Side-chain swaps in a minibinder against a bacterial MmcB-related DNA repair protein

Target, the MmcB-related protein: MLRAEDIRRGVERLLAAHGLVSLAEFPLPCGRRLDLLALDRSGRFVAVEIKTTLQDFRSDHKWGEYLPWADRFAFAVPIGFPVDCLPPQEGVVIADRFEAAWLREARERPLAPARRRALLLRFARVAARRLQGNDGADPRDDG

Starting binder, 85 residues: SEFMDLLSKAMAPDNLIEQLKQLIAKSSQMEKEAKQKIDKFVASLGGLSKEEKEKFREFLHEIVVLSYYLARRHLKLNLYELKNQ

In silico complex, binder last:
Amino acid sequence: MLRAEDIRRGVERLLAAHGLVSLAEFPLPCGRRLDLLALDRSGRFVAVEIKTTLQDFRSDHKWGEYLPWADRFAFAVPIGFPVDCLPPQEGVVIADRFEAAWLREARERPLAPARRRALLLRFARVAARRLQGNDGADPRDDG
Amino acid sequence: SEFMDLLSKAMAPDNLIEQLKQLIAKSSQMEKEAKQKIDKFVASLGGLSKEEKEKFREFLHEIVVLSYYLARRHLKLNLYELKNQ
Repeated sequence: MLRAEDIRRGVERLLAAHGLVSLAEFPLPCGRRLDLLALDRSGRFVAVEIKTTLQDFRSDHKWGEYLPWADRFAFAVPIGFPVDCLPPQEGVVIADRFEAAWLREARERPLAPARRRALLLRFARVAARRLQGNDGADPRDDG
Repeated sequence: SEFMDLLSKAMAPDNLIEQLKQLIAKSSQMEKEAKQKIDKFVASLGGLSKEEKEKFREFLHEIVVLSYYLARRHLKLNLYELKNQ
């Protein structure tokens, strides 16, 4: 049985092999949490949402809300997932614990410059807080 | 027999680890070359529209990607098992 954690680890390894750093469960300003948000050396963002079954995809009526928060968007799915059911203009990564591969490349939709700056700051602050708290807890100032 | 001797050497833990690493590295280059050959093959086809050629190219690329994904996954699983004995 493939679990979302196994897919996430495969995707993280794939992204790292291409020089991207990433954060899991990334809190976007729109209020939703993205399974993975990755950042390359040029300041470009890749958003990845994990879907383990077709029901996971069909029950998510709001995945499109992630599109304005990344330069590229992809679904990460296990082998055997019915990829033809996914929106054709978005990327697809097939992944498990040991391997991941781009089955369909994500189209480029460049972030607006102001949104890029805000997201870079947010990415850095989320990373720093997790480094300090290990579980995302704030310093004593926020209680 | 000579075959059993070769199999024995290939199954030795350190030799297998090195062979698996080499196959994993080579598989990515082989995948790139296969995609390039597919592109040339599809471009050479007559009787298909530009749109039909693009869809056929994408279909063949997906088969190649899936095939090499499975191969590398299998090699990496075996490498993990050998390193964790």

The site lay mainly on the target's strand residues Ile94 to Asp96 and Glu99 to Arg104, joined by a loop of Arg97 and Phe98, with Ile79 contributed by another loop. It offered hydrophobic surface at Ile79, Ile94, Phe98 and Leu103, negative charge at Asp96 and Glu99, and positive charge at Arg97 and Arg104.

The starting binder faced this site with its third helix, from Glu62 to Tyr80. All structures were computed, and each change in binding reflects how a prediction model judged the interface, with nothing measured. Each mutant was made from, and compared with, the working design, meaning the best-ranked sequence up to that point.

1. The swap L77K was predicted to be advantageous. Binder Leu77, late in helix 3, had rested against target Phe98, and lysine kept that contact, while binder Tyr69 lost touch with target Ala101. The methylene groups of lysine can cover an aromatic ring, and its charge may suit the acidic residues nearby, but no new salt bridge appeared to account for the gain. This mutant became the working design.

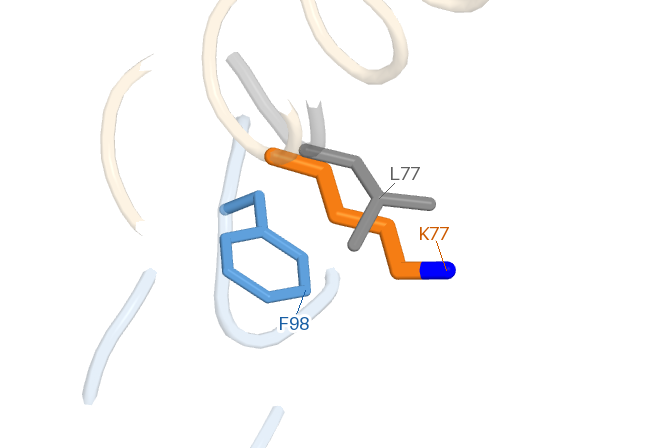
The L77K swap beside target Phe98, with the old side chain in gray, the new one in orange and the target residue in blue. Each close-up shows one of several predicted models, with close polar atoms joined by dashes; the description keeps to bonds found in a majority of the models.

2. Y69N and K76I together were strongly disfavored by the calculation. Binder Tyr69 had nestled among target Ile79, Ile94, Ala95, Glu99 and Ala100 and hydrogen-bonded to the side chain and backbone of Asp96. Binder Lys76 had lain against target Phe98 and formed a salt bridge with Glu99. The mutant could not be placed reliably on the target. Losing either the ring or the charge might have been responsible, and neither swap was kept.

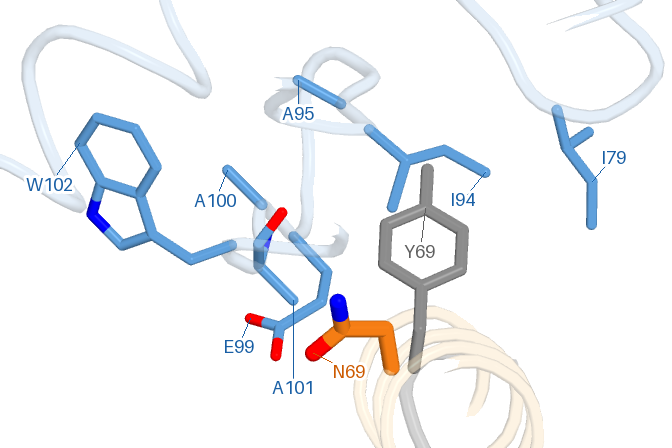
Y69N, laid onto the earlier design's pose, with target Ile79, Ile94, Ala95 and Glu99 to Trp102.

3. With L66I, the modelled interaction stayed about the same. Binder Leu66, in helix 3, had touched target Ile94 and Leu103. Isoleucine touched Ile79 and Leu103 instead, and binder Leu70 gave up its own contact with target Ile79. Hydrophobic contact seemed merely to have been redistributed, and the working design retained leucine.

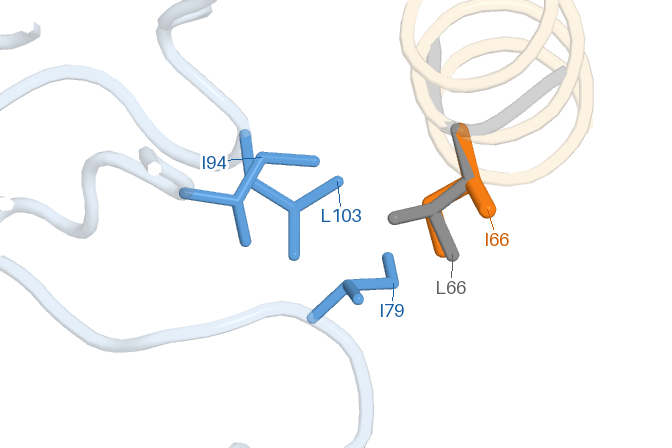
L66I among target Ile79, Ile94 and Leu103.

4. Combining Y69I with R72K was predicted to be severely damaging. Isoleucine has neither the ring nor the hydroxyl with which binder Tyr69 had engaged the target strands. Lysine preserved the charge of binder Arg72, a salt-bridge partner of target Glu99, but on a shorter side chain with fewer hydrogen-bond donors. No dependable model of the complex emerged, and the pair was dropped without showing how much each swap had cost.

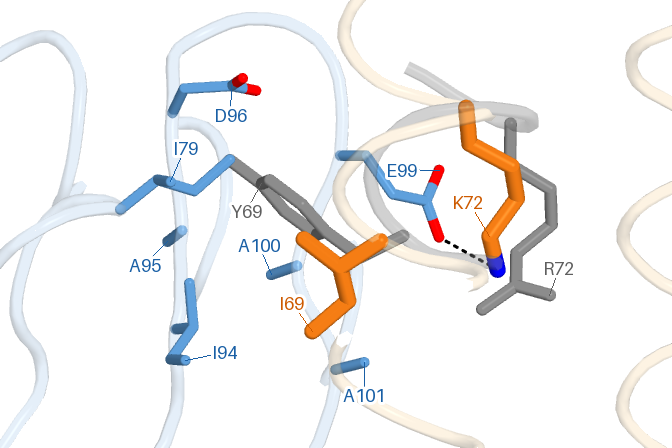
Y69I and R72K with nearby target residues, including Ile79, Ile94, Asp96 and Glu99.

5. R73V made the modelled interaction weaker. Binder Arg73, one helical turn beyond Tyr69, had stretched across target Asp96, Phe98 and Glu99 and formed a salt bridge with Asp96. The short, neutral valine reached only Glu99. Binder Lys76 gained a hydrogen bond to the backbone of target Phe98, but this apparently did not make up for the lost charge pair and surface, so arginine stayed.

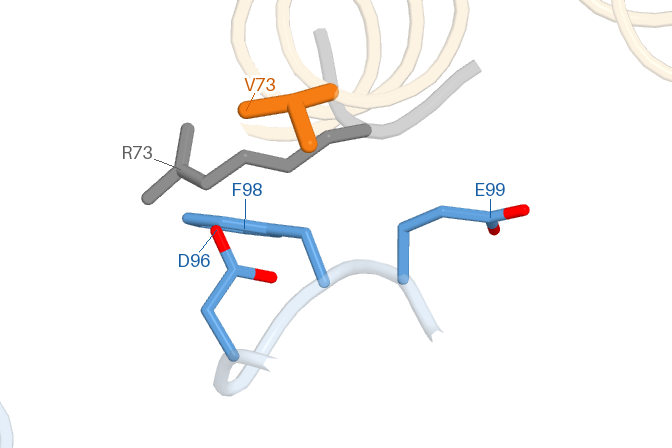
R73V next to target Asp96, Phe98 and Glu99.

6. L66M was predicted to be tolerated, with no clear gain or loss. Methionine met target Ile94 and Leu103 just as binder Leu66 had, and binder Tyr69 regained its contact with target Ala101. A flexible hydrophobic side chain of similar size appeared able to do the same job as leucine. The working design was unchanged.

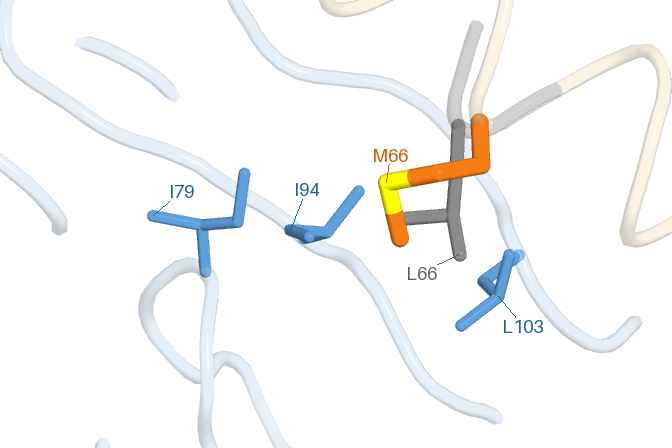
L66M with target Ile79, Ile94 and Leu103.

7. The calculation was indifferent to K9E. Binder position 9 lay in helix 1, where neither lysine nor glutamate made any lasting contact with the target. Reversing a charge is a large chemical change, but this one was probably too far from the site to matter. It was not carried forward.

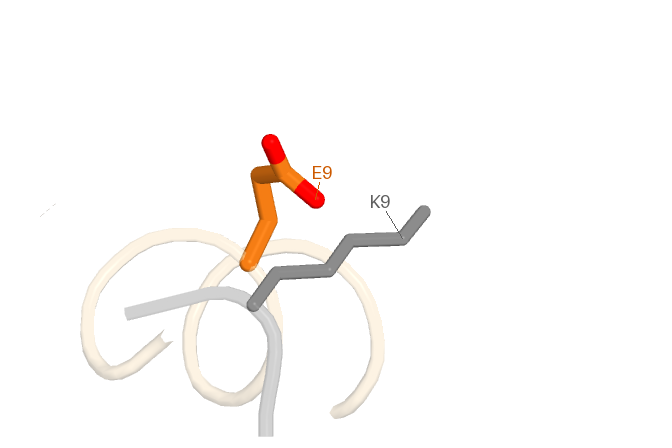
K9E on the binder, with no target residue near enough to be drawn.

8. When E62K was paired with Y69H, the modelled interaction became much weaker. Binder Lys62 leaned on target Leu103 as the glutamate had. Binder His69 kept the neighbors of the tyrosine and a hydrogen bond to target Asp96, but lost the bond to that residue's backbone, and binder Arg73 slipped away from target Glu99. The smaller, more polar ring may have suited the hydrophobic patch poorly, or Lys62 may have been repelled by target Arg104. These effects could not be separated, and both swaps were discarded.

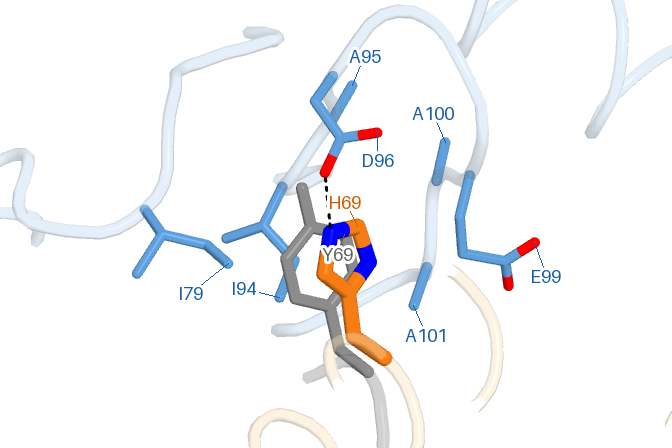
Y69H surrounded by target residues including Ile79, Ile94, Asp96 and Glu99.

9. V65F left the predicted binding essentially level. Binder Val65, in helix 3, had touched only target Leu103, whereas phenylalanine also reached Ile94, Ala101 and Trp102. Binder Tyr69 gained a hydrogen bond to the backbone of target Glu99 and exchanged its contact with Ala95 for one with Ala101. However, binder Glu62 and Leu66 both lost hold of target Leu103. The larger side chain seemed to win contacts at its neighbors' expense, and valine was retained.

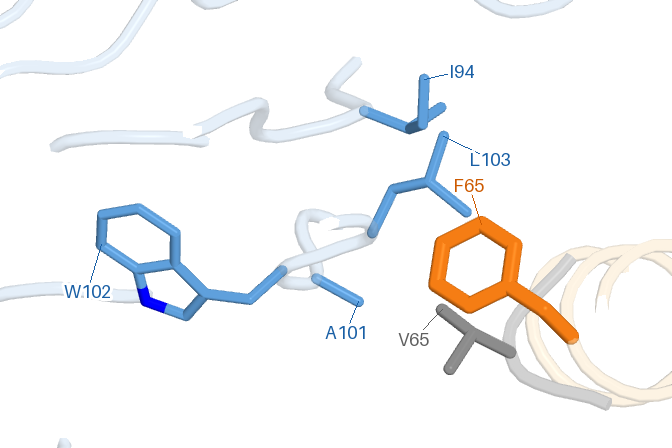
V65F facing target Ile94, Ala101, Trp102 and Leu103.

10. Y69I on its own was heavily disfavored by the calculation. The close fit of binder Tyr69 and its hydrogen bonds to target Asp96 gave way to a complex with no trustworthy arrangement. This swap alone could therefore account for the result of mutant 4, although that did not show R72K to be harmless. Hydrophobic character was evidently insufficient here, perhaps because a short, branched side chain cannot fill the space of a flat ring. Tyrosine stayed.

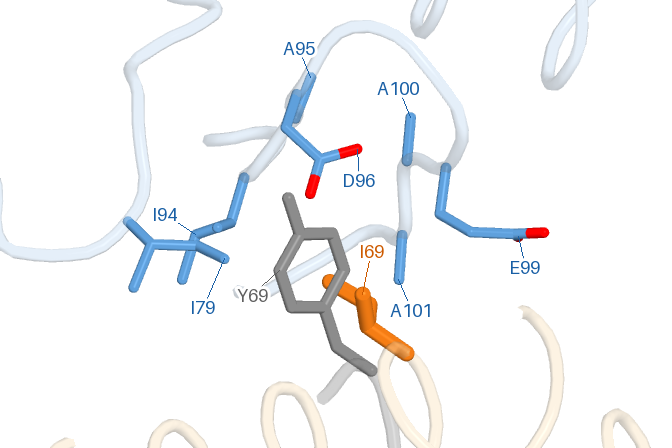
Y69I with target Ile79, Ile94 to Asp96 and Glu99 to Ala101.

11. L16T was favored by the calculation. Position 16 sat in a binder loop, and neither leucine nor threonine was in consistent contact with the target, so the contacts did not explain the result. A smaller, polar residue may have suited the loop better, but that is conjecture. The swap joined L77K in the working design.

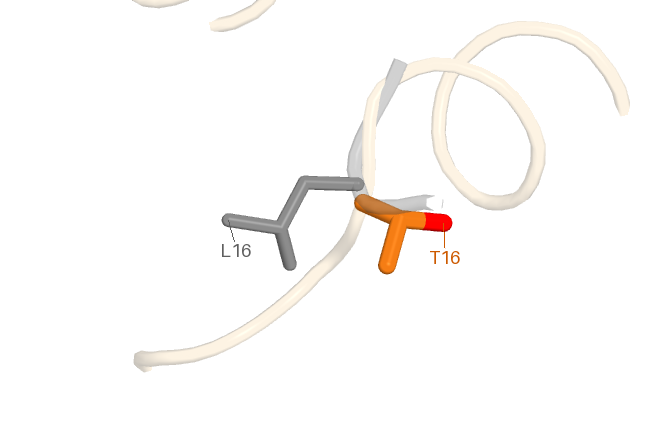
L16T on the binder, with no target residue within drawing range.

12. F59Y made no appreciable difference to the modelled interaction. Although binder Phe59 belonged to helix 3, it did not steadily engage the target, and neither did tyrosine. The added hydroxyl presumably had no partner to find across the interface, and the working design kept phenylalanine.

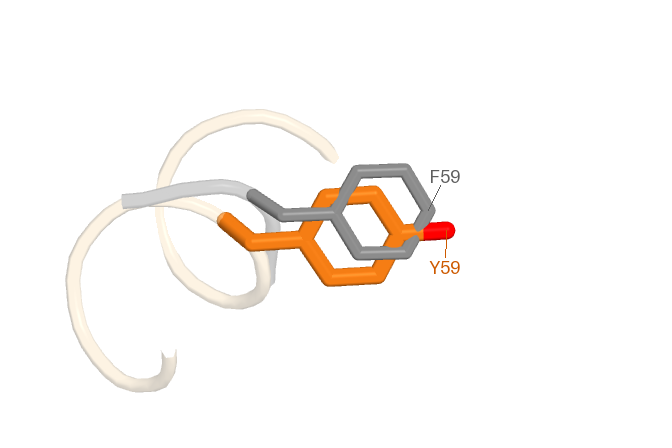
F59Y on the binder, with no target residue close enough to appear.

13. The swap R72E was predicted to be highly damaging. Binder Arg72 had lain along target Glu99 and formed a salt bridge with it, and with glutamate in its place the binder found no well-defined position on the target. The likely reason is that attraction had turned into repulsion between carboxylates. Unlike the reversal at binder position 9, this one directly faced a charged target residue. It was rejected.

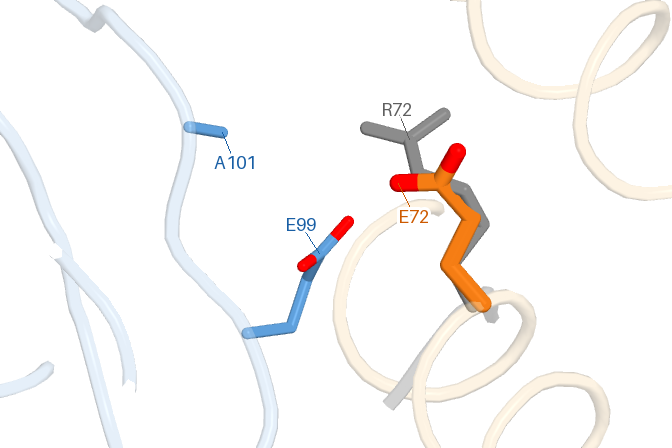
R72E beside target Glu99 and Ala101.

14. Y69F together with K77I was predicted to be tolerated, ranking about level with the working design. Binder Phe69 sat among the same target residues as tyrosine but made no hydrogen bonds to Asp96. Binder Ile77 still touched target Phe98, while binder Arg73 and Lys76 fitted less closely against target Glu99. The result suggested that the ring at position 69 mattered more than its hydroxyl, although one swap could have masked the effect of the other. Neither was adopted.

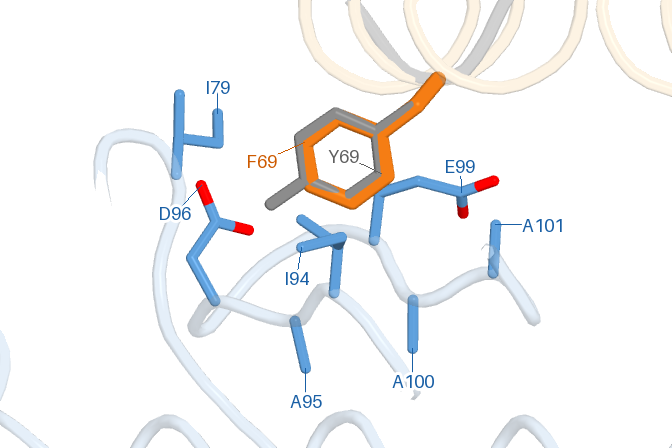
Y69F amid target residues including Ile79, Ile94, Asp96 and Glu99.

15. V65Y made the modelled interaction far weaker. Binder Val65 had rested on target Leu103, but the mutant's placement was too uncertain for new contacts to be read. Size alone was an unlikely cause, since phenylalanine had been tolerated here in mutant 9. The extra hydroxyl may have been crowded, or buried against hydrophobic surface without a hydrogen-bond partner. Valine remained.

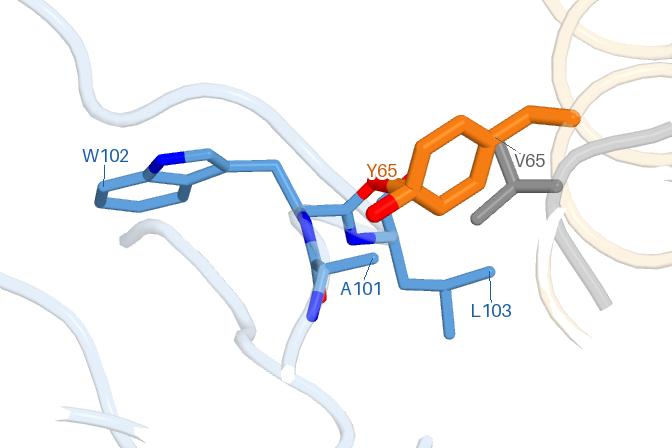
V65Y near target Ala101, Trp102 and Leu103.

16. K76V was disfavored by the calculation. Valine preserved the contact that binder Lys76 had made with target Phe98 but no longer reached Glu99, so the salt bridge disappeared. As at binder position 73, a short hydrophobic residue seemed a poor substitute for a long, positive one facing an acidic group. Lysine was kept.

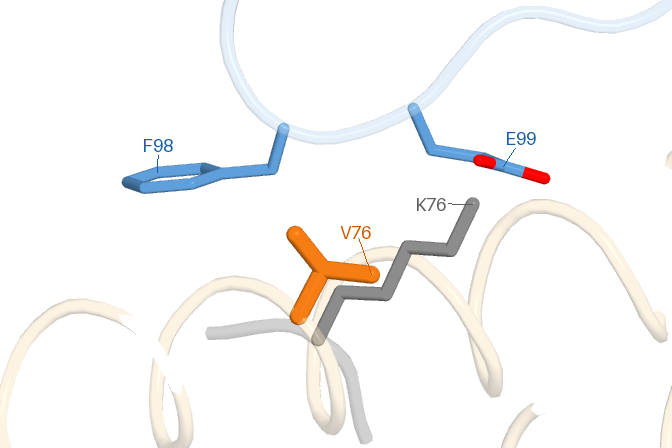
K76V alongside target Phe98 and Glu99.

17. With E58Q and L66I together, the modelled interaction got stronger. Binder Glu58, in helix 3, had made no regular contact with the target, but glutamine hydrogen-bonded to the backbone of target Leu103, and binder Glu62 gained a salt bridge with target Arg104. Binder Ile66 kept the leucine's contact with target Leu103 and took over target Ile79 from binder Leu70. Because L66I alone had been neutral in an earlier working design, the gain probably came from Gln58, whose amide can donate a hydrogen bond as a carboxylate cannot, or from the combination. Both swaps entered the working design.

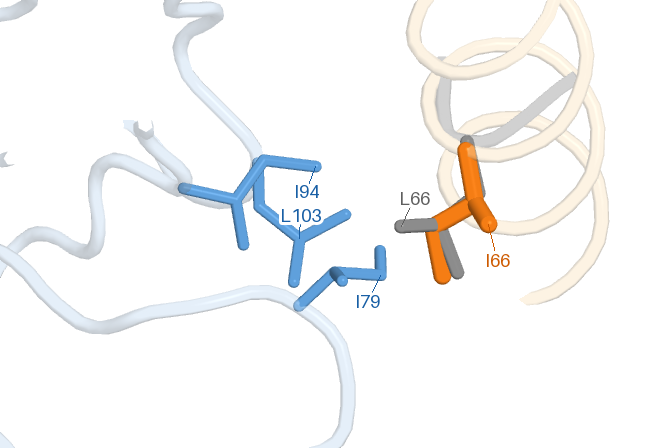
L66I set against target Ile79, Ile94 and Leu103.

18. Y69I, made in this updated working design, was predicted to be severely damaging. Binder Ile69 touched target Ile94, Glu99 and Ala101, but lacked the tyrosine's contacts with Ile79, Ala95 and Ala100 and its hydrogen bonds to Asp96. Farther along the binder helix, Gln58 lost its hydrogen bond, Glu62 its salt bridge and Ile66 its contact with target Leu103, although binder Lys35 gained a hydrogen bond to the backbone of target Trp102. The ring thus appeared to help seat the whole helix, and tyrosine was retained.

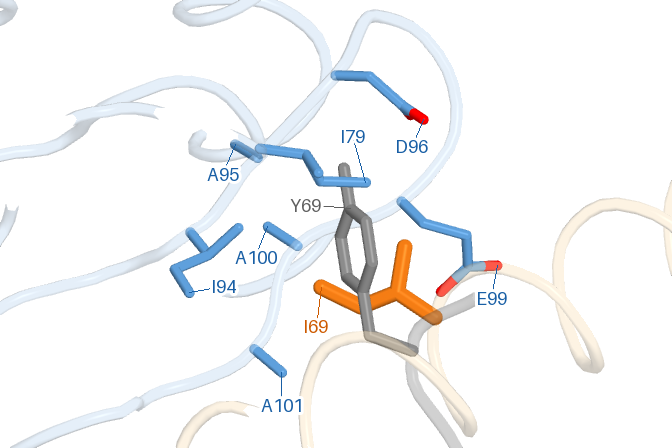
Y69I and target residues including Ile79, Ile94, Asp96, Glu99 and Ala101.

The best design overall was mutant 17, which carried L16T, E58Q, L66I and L77K. It ranked far above the starting binder, and its interface was predicted with confidence.

Final binder: SEFMDLLSKAMAPDNTIEQLKQLIAKSSQMEKEAKQKIDKFVASLGGLSKEEKEKFRQFLHEIVVISYYLARRHLKKNLYELKNQ

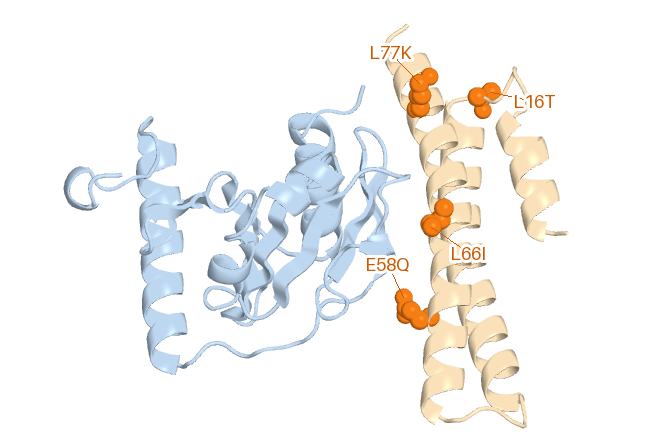
The whole final complex, with the target in pale blue, the binder in pale orange and the side chains that differ from the start as orange spheres.

Against this target, the predictions favored a helix anchored by a six-membered aromatic ring at binder position 69, seated among target Ile79, Ile94, Ala95, Glu99 and Ala100. Tyrosine there also bonded to target Asp96, and phenylalanine was tolerated in a double mutant. Beyond the anchor, they favored long, positive side chains, with binder Arg72 and Lys76 pairing with target Glu99 and binder Arg73 with target Asp96. Binder Lys77, preferred to leucine, and Tyr80 covered target Phe98, and Tyr80 also hydrogen-bonded to target Arg97.

On the other side of the anchor, the predictions supported nonpolar residues against target Leu103: valine or phenylalanine at binder position 65, and leucine, isoleucine or methionine at 66. In the best design, binder Gln58 reached the target backbone and binder Glu62 paired with target Arg104. Away from the interface, threonine was preferred at binder position 16 for reasons that remained unclear. The binder changes that the predictions most clearly warned against were isoleucine in place of the ring at 69, a negative charge at 72, tyrosine at 65, and a short, neutral side chain such as valine at 73 or 76.